User: A phenylalanine sits on a loop of archaeal elongation factor 1-beta, and I have an antibody Fv designed against the surface around it.

The target sequence: MELNLAVNMRIMPEGVETDLNEIKEKLNGIVEKYGKVNSADAKPIAFGLKALEVVVLLNDKKGGTDEIQAEISKIFGVGEVDVTGMTLI

The starting Fv: VH: QVQLVQSGAEVKKPGSSVKVSCKASGYFVNKKYLSWVRQAPGQGLEWIGGIVQKSGKTNYNAKFQGRVTITVDKSTTTAYMELSSLRSEDTAVYFCARVYFLEDNGPHVVWGQGTTVTVSS VL: DIQMTQSPSSLSASVGDRVTITCKASQSISNNLAWYQQKPGKAPKFLIYAASSRASGVPDRFSGSGSGTDFTLTISSLQPEDFATYFCQQYDSSPATFGQGTKLEIK

Modelled complex:
């Protein structure tokens, strides 16, 4: 299965005390059905809030973006999940 | 458009308490965390604490722990910051603030207009 | 608490000038630094986050750089609306703390 689509996602926690590492640990189990987590890095925003910026690699014919977004949104402590970009590679 | 509207100015005596409100308005108010910041006259900014709107979970700057209580009334979408045992050093403009992301995927911070609290005998 | 020290405390410049403001943290904060602009009687305006990323709607004449303990805000060509006070803020660890401010005045 060729992984030819990079999907950028931004995961915002509910609050400043949310453990982003616990969220990161759950990403592989969600994404592995569809592709691979390429990177997951915290980026500070404001007031102690940090976003988790994630790149997932998918196959553009098989998809999976919406399913991944929905499953990540169910993780405890996740406030919002936004797709911020898609790039064929 | 998102706006944060705060309650009016207050004049208080040392030892009393003040409760400042911050009400969100606008169609796309979807942010989960609200921060409170103050600015003493002629001085910089000081973070007080914040609240997760959904759960009511708070976090405070340790400097204010024991004197500050931040709450949310979910039925009115109004947050409150109460500061007790007021001293003259608590004289400041108090702001609420919230982060959200615009269509360009860039962050924006919305601030309330500020509430002046003056503590004098 | 992490102390944030800005320099200079004030600065006079002309429209069109390139201006640099610095901020130093008392310990490493990685890239957990923001810059705010504030005009008298107004709430602060969010300019830069993550040391170098511009907030939404911020003109590209504003840029941030640095990591660790030393950070810089640069305004490449001053406009009349840029005369204000600028604050840095760290949010690596609680409590989030602000620098004392740098007042940028018209010459």
């Amino acid at each position: 299965m060729e992984l030819n689509l990079a999907v950028n996602m931004r995961i915002m926690p509910e609050g400043v005390e949310t453990d982003l590492n616990e969220i990161k640990e759950k990403l592989n189990g969600i994404v592995e059905k569809y592709g691979k987590v390429n990177s997951a890095d915290a980026k500070p925003i404001a007031f102690g809030l940090k976003a988790l910026e994630v790149v997932v690699l998918l196959n553009d014919k098989k998809g999976g973006t919406d399913e991944i977004q929905a499953e990540i949104s169910k993780i405890f402590g996740v406030g919002e999940v936004d797709v911020t970009g898609m790039t064929l590679i | 458009q998102v706006q944060l509207v705060q309650s009016g100015a207050e004049v208080k005596k040392p030892g009393s308490s003040v409760k400042v409100s911050c009400k969100a308005s606008g169609y796309f108010v979807n942010k989960k965390y609200l921060s409170w910041v103050r600015q003493a006259p002629g001085q910089g900014l000081e973070w007080i604490g914040g609240i997760v709107q959904k759960s009511g979970k708070t976090n405070y700057n340790a400097k204010f722990q024991g004197r500050v209580t931040i709450t949310v009334d979910k039925s009115t979408t109004t947050a409150y910051m109460e500061l007790s045992s007021l001293r003259s050093e608590d004289t400041a403009v108090y702001f609420c603030a919230r982060v959200y992301f615009l269509e360009d995927n860039g962050p924006h911070v919305v601030w309330g207009q500020g509430t002046t609290v003056t503590v004098s005998s | 608490d992490i102390q944030m020290t800005q320099s200079p405390s004030s600065l006079s410049a002309s429209v069109g000038d390139r201006v640099t403001i610095t901020c130093k943290a008392s310990q490493s904060i990685s890239n957990n630094l923001a810059w705010y602009q504030q005009k008298p009687g107004k709430a602060p305006k969010f300019l830069i986050y993550a040391a170098s990323s511009r907030a939404s709607g911020v003109p590209d004449r504003f840029s941030g750089s640095g990591s660790g303990t030393d950070f810089t805000l640069t305004i490449s060509s001053l406009q009349p609306e840029d005369f204000a006070t600028y604050f840095c803020q760290q949010y690596d660890s609680s409590p989030a703390t602000f620098g004392q401010g740098t007042k940028l005045e018209i010459k």

How do they meet?

Expert: Numbering sequentially along each chain, that residue is target Phe47, and it lies against heavy Ser35, Ala97, Val99, Val109 and Trp111. The light chain covers the preceding target strand, Lys43 to Ala46, while the heavy loops reach target Arg10, Met12 and Glu14 to Glu17. All structures and outcomes here are computed predictions, untested by experiment. Each step is compared with the reference, the best design so far, initially the starting Fv.

User: What does heavy Phe101Gln do?

Expert: Heavy Phe101, in CDR-H3, rests on target Arg10, Met12 and Ile45. With glutamine, the design is far less likely to bind, by the model. No reliable pose emerges, so lost nonpolar packing is only a possible cause in this background.

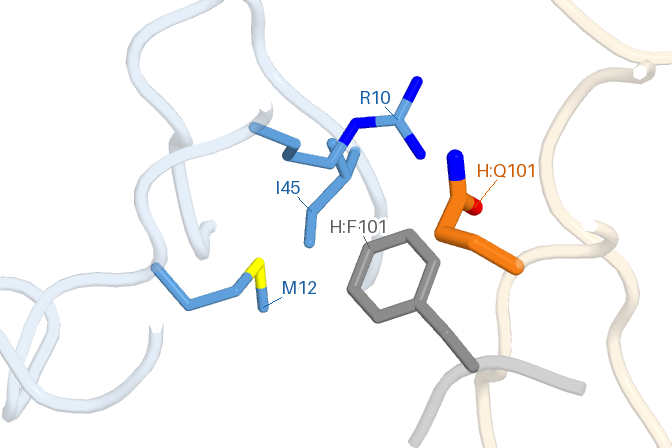
Heavy Phe101Gln, with the old side chain gray, the new one orange, and target Arg10, Met12 and Ile45 blue. Dashes in these pictures mark polar contacts in a single prediction; the description keeps to bonds found in a majority of the models.

User: And heavy Phe101Gln + His108Ser?

Expert: This removes the same ring along with a CDR-H3 histidine that has no lasting target contact. The model finds binding far less likely. It settles on no clear pose, and serine evidently offers no rescue.

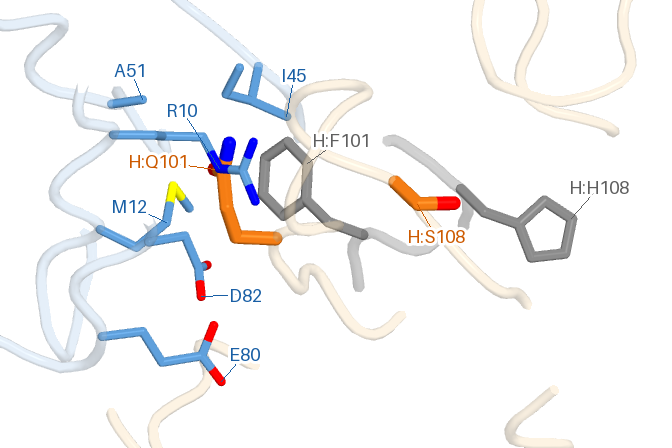
Heavy Phe101Gln + His108Ser, laid onto the earlier pose near target Arg10, Met12 and Ile45.

User: What about heavy Tyr33Phe + Phe101Gln?

Expert: The partner substitution is now in CDR-H1, where heavy Tyr33 touches target Gly15, Val16 and Leu49. This pair is predicted to be less likely to bind than the reference. The pose shifts, putting heavy Phe33 on target Phe47 and Leu49, and heavy Gln101 on target Arg10. Heavy Lys32 gains a salt bridge to target Asp82, perhaps one reason the setback is smaller than with glutamine alone.

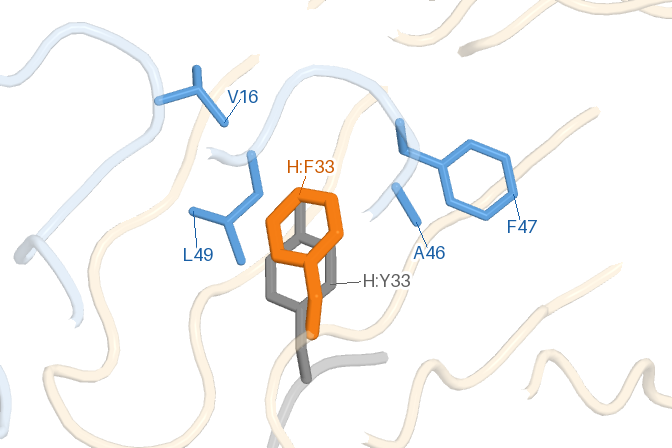
Heavy Tyr33Phe near target Val16, Phe47 and Leu49, with the old binder laid onto the new pose.

User: How does heavy Lys32Tyr fare?

Expert: This CDR-H1 lysine only grazes target Glu14. By the model, the chance of binding is about unchanged. Tyrosine meets target Met12 and Leu49 and hydrogen-bonds to the Pro13 backbone, but losses elsewhere may offset that, including the salt bridge from heavy Lys57 to target Glu17. The reference stays.

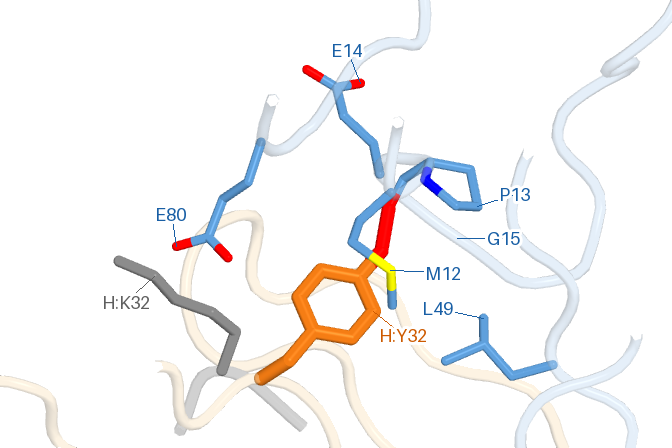
Heavy Lys32Tyr near target Met12, Pro13 and Leu49, with the old binder laid onto the new pose.

User: What happens with light Gln89Val?

Expert: Light Gln89, in CDR-L3, just brushes target Phe47. Valine makes binding far less likely in the model, with no dependable pose. So faint a contact does not explain so large a drop.

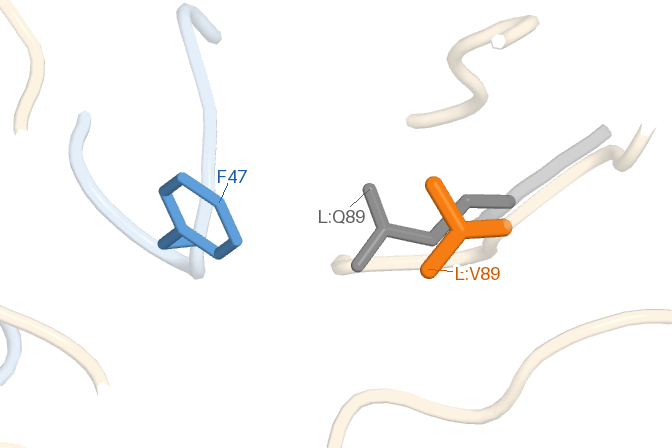
Light Gln89Val beside target Phe47.

User: And light Ser53Leu + Gln89Trp?

Expert: Besides that glutamine, this replaces a CDR-L2 serine that hydrogen-bonds to target Lys43. The variant is far less likely to bind, by the model, and cannot be placed with confidence. Leucine cannot make that side-chain bond and tryptophan may crowd target Phe47, but their effects are not separated.

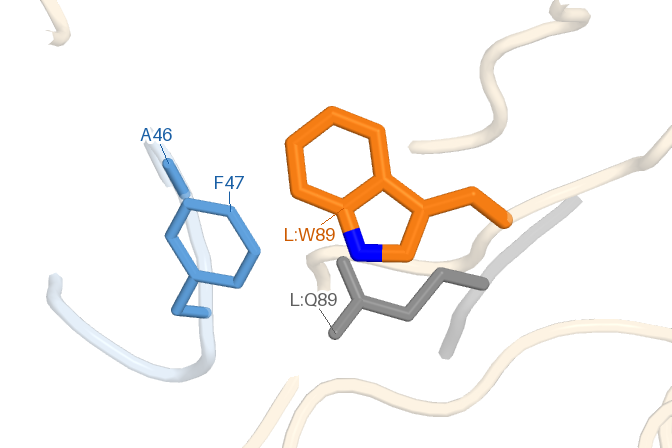
Light Gln89Trp beside target Ala46 and Phe47.

User: What does light Asn31Phe change?

Expert: The asparagine, in CDR-L1, leans on target Pro44. Binding is predicted to be about as likely as before. Phenylalanine touches the same proline and finds no new partner, and it is not carried forward.

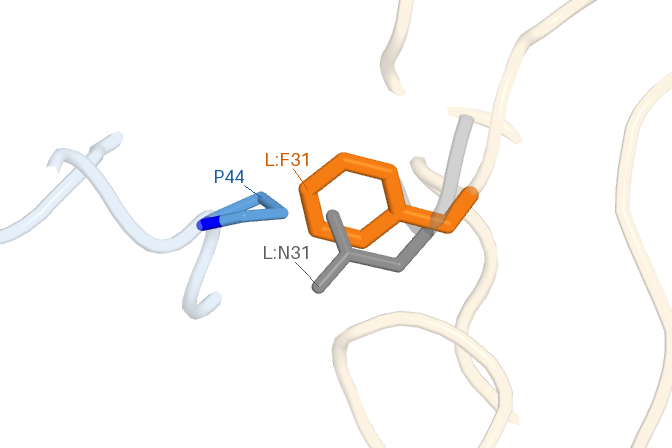
Light Asn31Phe beside target Pro44.

User: What about heavy Ser35Arg?

Expert: This small CDR-H1 residue sits against target Phe47. The model rates the arginine version far less likely to bind. No trustworthy pose results, plausibly because a long, charged side chain intrudes on the space for the target's ring.

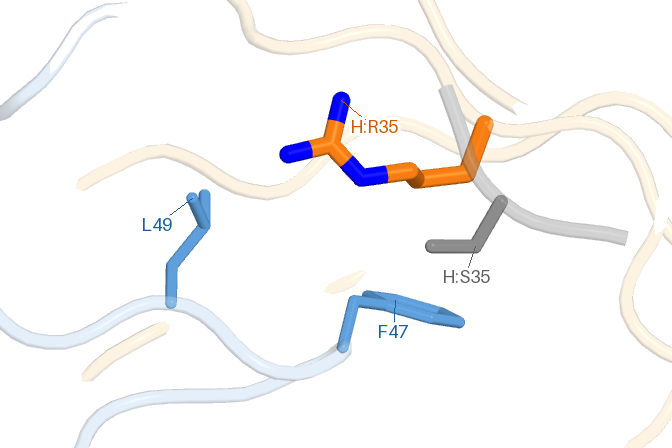
Heavy Ser35Arg beside target Phe47 and Leu49.

User: And heavy Asn30Lys + Phe101Lys?

Expert: Heavy Asn30, in CDR-H1, makes no consistent contact, while heavy Phe101 covers target Arg10, Met12 and Ile45. Binding becomes far less likely, by the model, and the pose is unresolved. A positive charge near target Arg10 may be unwelcome, though neither lysine is tried alone.

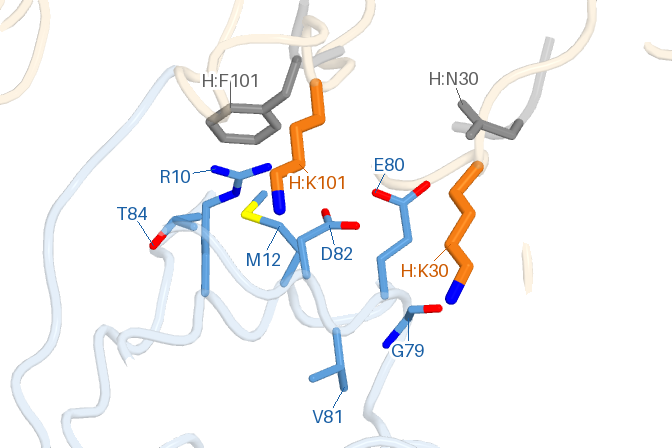
Heavy Asn30Lys + Phe101Lys, laid onto the earlier pose near target Arg10, Met12 and Asp82.

User: How about heavy Phe101Gln + light Tyr91Phe?

Expert: Alongside the heavy ring on target Arg10, Met12 and Ile45, this changes a CDR-L3 tyrosine that contacts target Pro44, Ile45, Ala46 and Gly48 and hydrogen-bonds to the Ile45 backbone. The pair is more likely to bind, by the model, and becomes the reference.

Light Phe91 gives up that bond but reaches target Phe47, as do heavy Trp47 and light Gln89. Heavy Gln101 lies on target Arg10 and Met12, hydrogen-bonding to Asp82 and the Arg10 backbone. Since glutamine alone fares badly, the light substitution makes the difference in this background. Removing the hydroxyl may let the target loop seat differently, allowing glutamine to find polar partners.

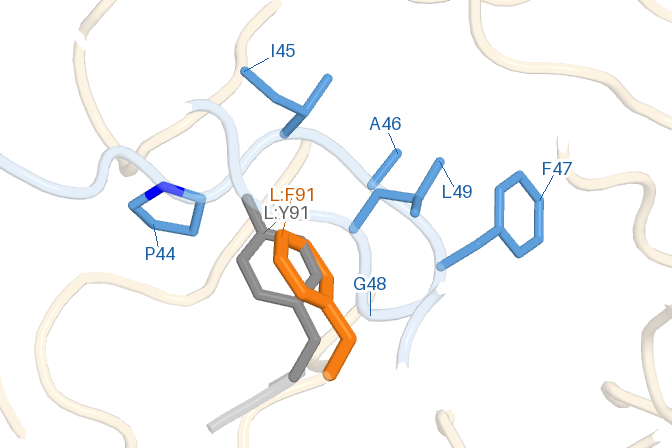
Light Tyr91Phe beside target Pro44 through Leu49.

User: From that reference, what does heavy Tyr33Phe do?

Expert: The tyrosine still touches target Gly15, Val16 and Leu49. Without its hydroxyl, the design is modelled as less likely to bind. Phenylalanine keeps target Val16 and Leu49 but loses Gly15, suggesting that the polar tip helps engage that loop.

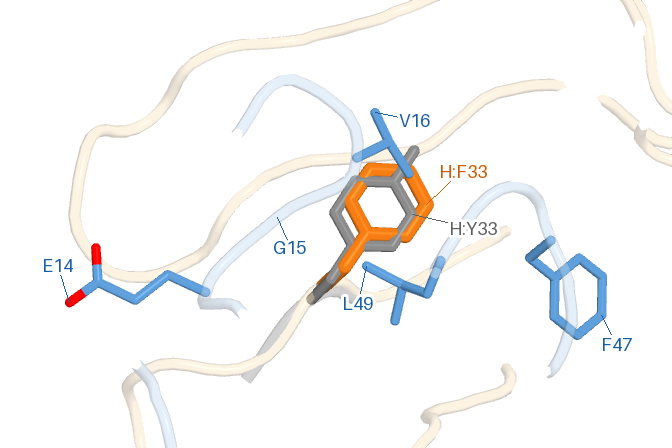
Heavy Tyr33Phe beside target Gly15, Val16 and Leu49.

User: And light Ala50Tyr?

Expert: This CDR-L2 alanine lies against target Lys43 and Pro44, sharing a backbone hydrogen bond with the proline. The model judges binding less likely. Tyrosine still contacts both, but the pose shifts, and heavy Lys54 and Lys57 lose their salt bridges to target Glu14 and Glu17. Bulk here probably displaces the Fv.

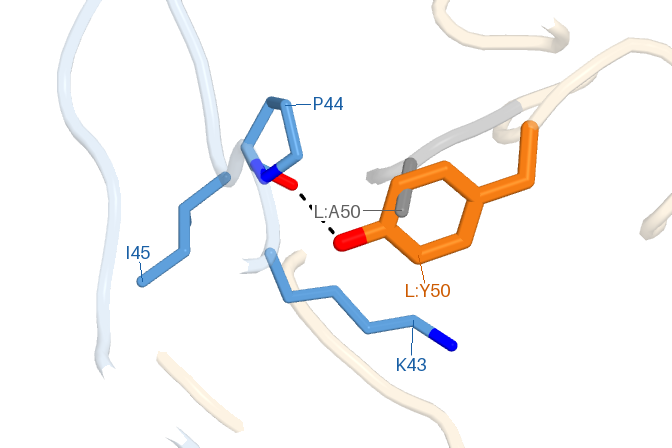
Light Ala50Tyr beside target Lys43, Pro44 and Ile45.

User: What comes of heavy Leu102Asp + light Phe91Gln?

Expert: The CDR-H3 leucine hardly reaches target Asp82, whereas light Phe91 spans target Pro44 to Gly48. This step leaves the design less likely to bind, by the model. The aspartate finds no stable partner. Light Gln91 hydrogen-bonds along the target backbone from Ile45 to Gly48, yet heavy Trp47 and light Gln89 come off target Phe47. Those bonds may not repay the lost packing, although either substitution could be responsible.

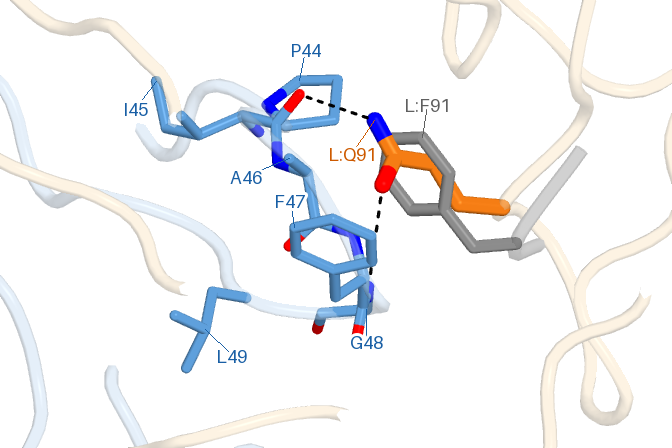
Light Phe91Gln beside target Pro44 through Leu49.

User: What about heavy Lys32Leu?

Expert: The lysine again only skims target Glu14. With leucine, the model finds binding more likely, and this becomes the reference. Heavy Leu32 settles on target Met12, and heavy Asp104 gains a backbone hydrogen bond with target Asp82. Tyrosine also reaches that methionine in the earlier background, so leucine's advantage may be making a nonpolar contact without disturbing others.

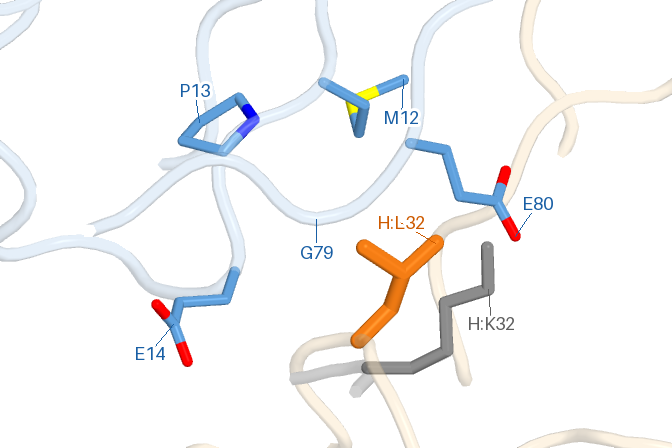
Heavy Lys32Leu beside target Met12, Pro13 and Glu14.

User: And heavy Leu102Asn + light Asn32Trp?

Expert: Heavy Leu102 grazes target Asp82, and light Asn32, in CDR-L1, rests on target Pro44. Together the substitutions make binding less likely, by the model. Heavy Asn102 stays marginal, while tryptophan keeps target Pro44 and adds Lys50. Heavy Asp104 loses its bond to target Asp82 and heavy Pro107 leaves target Arg10, so a loosened CDR-H3 may be the cost, from either substitution.

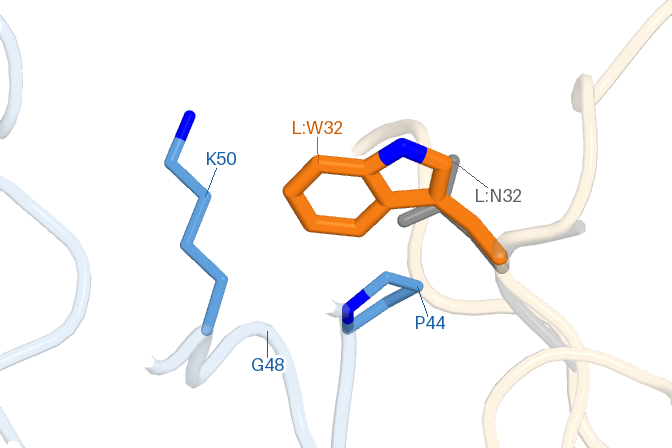
Light Asn32Trp beside target Pro44, Gly48 and Lys50.

User: How does heavy Lys54Val + light Phe91Arg fare?

Expert: The CDR-H2 lysine touches target Glu14, and the phenylalanine lines target Pro44 to Gly48. By the model, this design is far less likely to bind. Valine makes no lasting contact. Arginine touches only target Phe47 and Gly48, hydrogen-bonding to the Phe47 backbone. Both positions surrender contacts, so both may contribute.

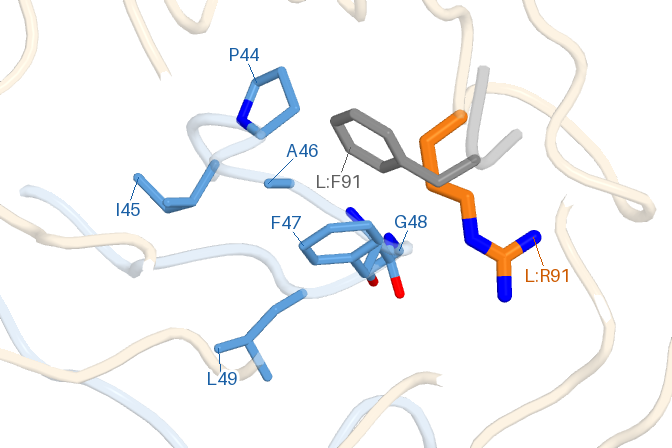
Light Phe91Arg beside target Pro44 through Leu49.

User: What does light Ala96Val do?

Expert: This CDR-L3 alanine has no regular contact with the target. Valine is predicted to make binding more likely, and joins the reference. It reaches target Phe47, as does heavy Val99, while light Gln89 hydrogen-bonds to that residue's backbone. A modestly larger nonpolar side chain probably fills a gap beside the ring.

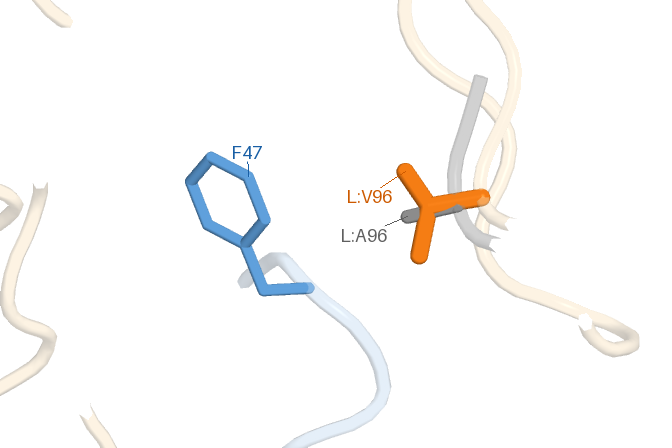
Light Ala96Val beside target Phe47.

User: And light Asn31Leu?

Expert: The asparagine still leans on target Pro44. The modelled likelihood of binding hardly moves, so the reference stands. Leucine only brushes the proline, which, with the phenylalanine result, suggests a tolerant position.

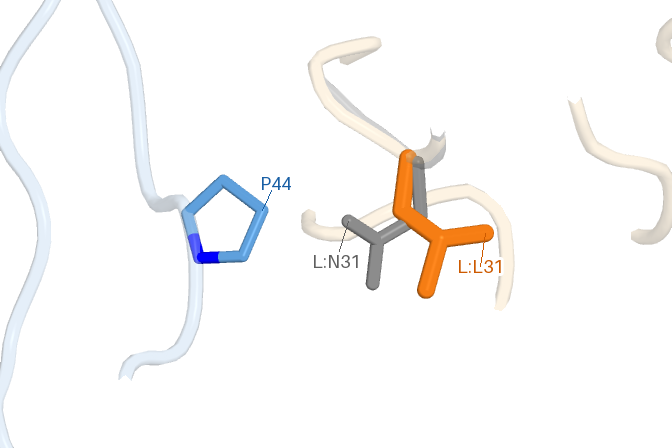
Light Asn31Leu beside target Pro44.

User: Which design is best overall?

Expert: The one carrying heavy Lys32Leu + heavy Phe101Gln + light Tyr91Phe + light Ala96Val. By the model, it is far more likely to bind than the starting Fv, and its interface is predicted with confidence.

Its sequence: VH: QVQLVQSGAEVKKPGSSVKVSCKASGYFVNKLYLSWVRQAPGQGLEWIGGIVQKSGKTNYNAKFQGRVTITVDKSTTTAYMELSSLRSEDTAVYFCARVYQLEDNGPHVVWGQGTTVTVSS VL: DIQMTQSPSSLSASVGDRVTITCKASQSISNNLAWYQQKPGKAPKFLIYAASSRASGVPDRFSGSGSGTDFTLTISSLQPEDFATYFCQQFDSSPVTFGQGTKLEIK

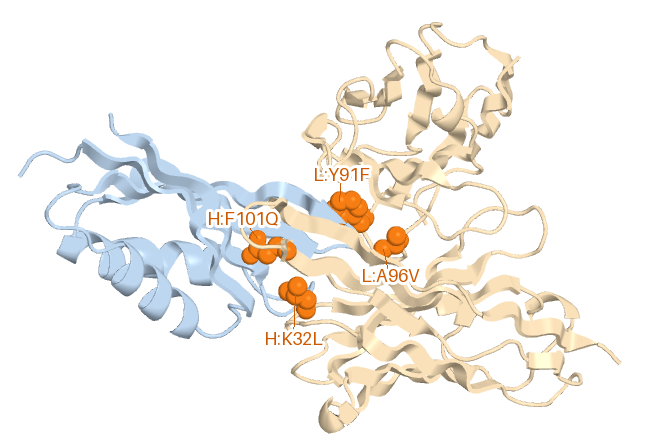
The whole final complex, with the target pale blue, the binder pale orange and side chains that differ from the start as orange spheres.

User: What does this target want from a binder?

Expert: The predictions favor a snug, mostly nonpolar pocket between the chains for target Phe47. Heavy Ser35, Ala97 and Val99 and light Phe91 and Val96 line it, backed by framework aromatics, with light Gln89 bonding to the target backbone. Along target Lys43 and Pro44, they favor a small residue at light 50, while light 31 accepts varied side chains.

At target Met12, they favor leucine at heavy 32. Glutamine at heavy 101 engages target Arg10, but among the pairings tried it first succeeds with light Phe91, so the two are best kept together. The target's Glu14 to Glu17 loop is met by heavy Tyr33, hydroxyl intact, and by heavy Lys54 and Lys57 opposite its acidic side chains.

The predictions discourage arginine at heavy 35, tyrosine at light 50 and valine at light 89. Less certainly, since the evidence comes from paired substitutions, they also discourage lysine at heavy 101, tryptophan at light 32 or 89, and trading the ring at light 91 for a polar or charged side chain.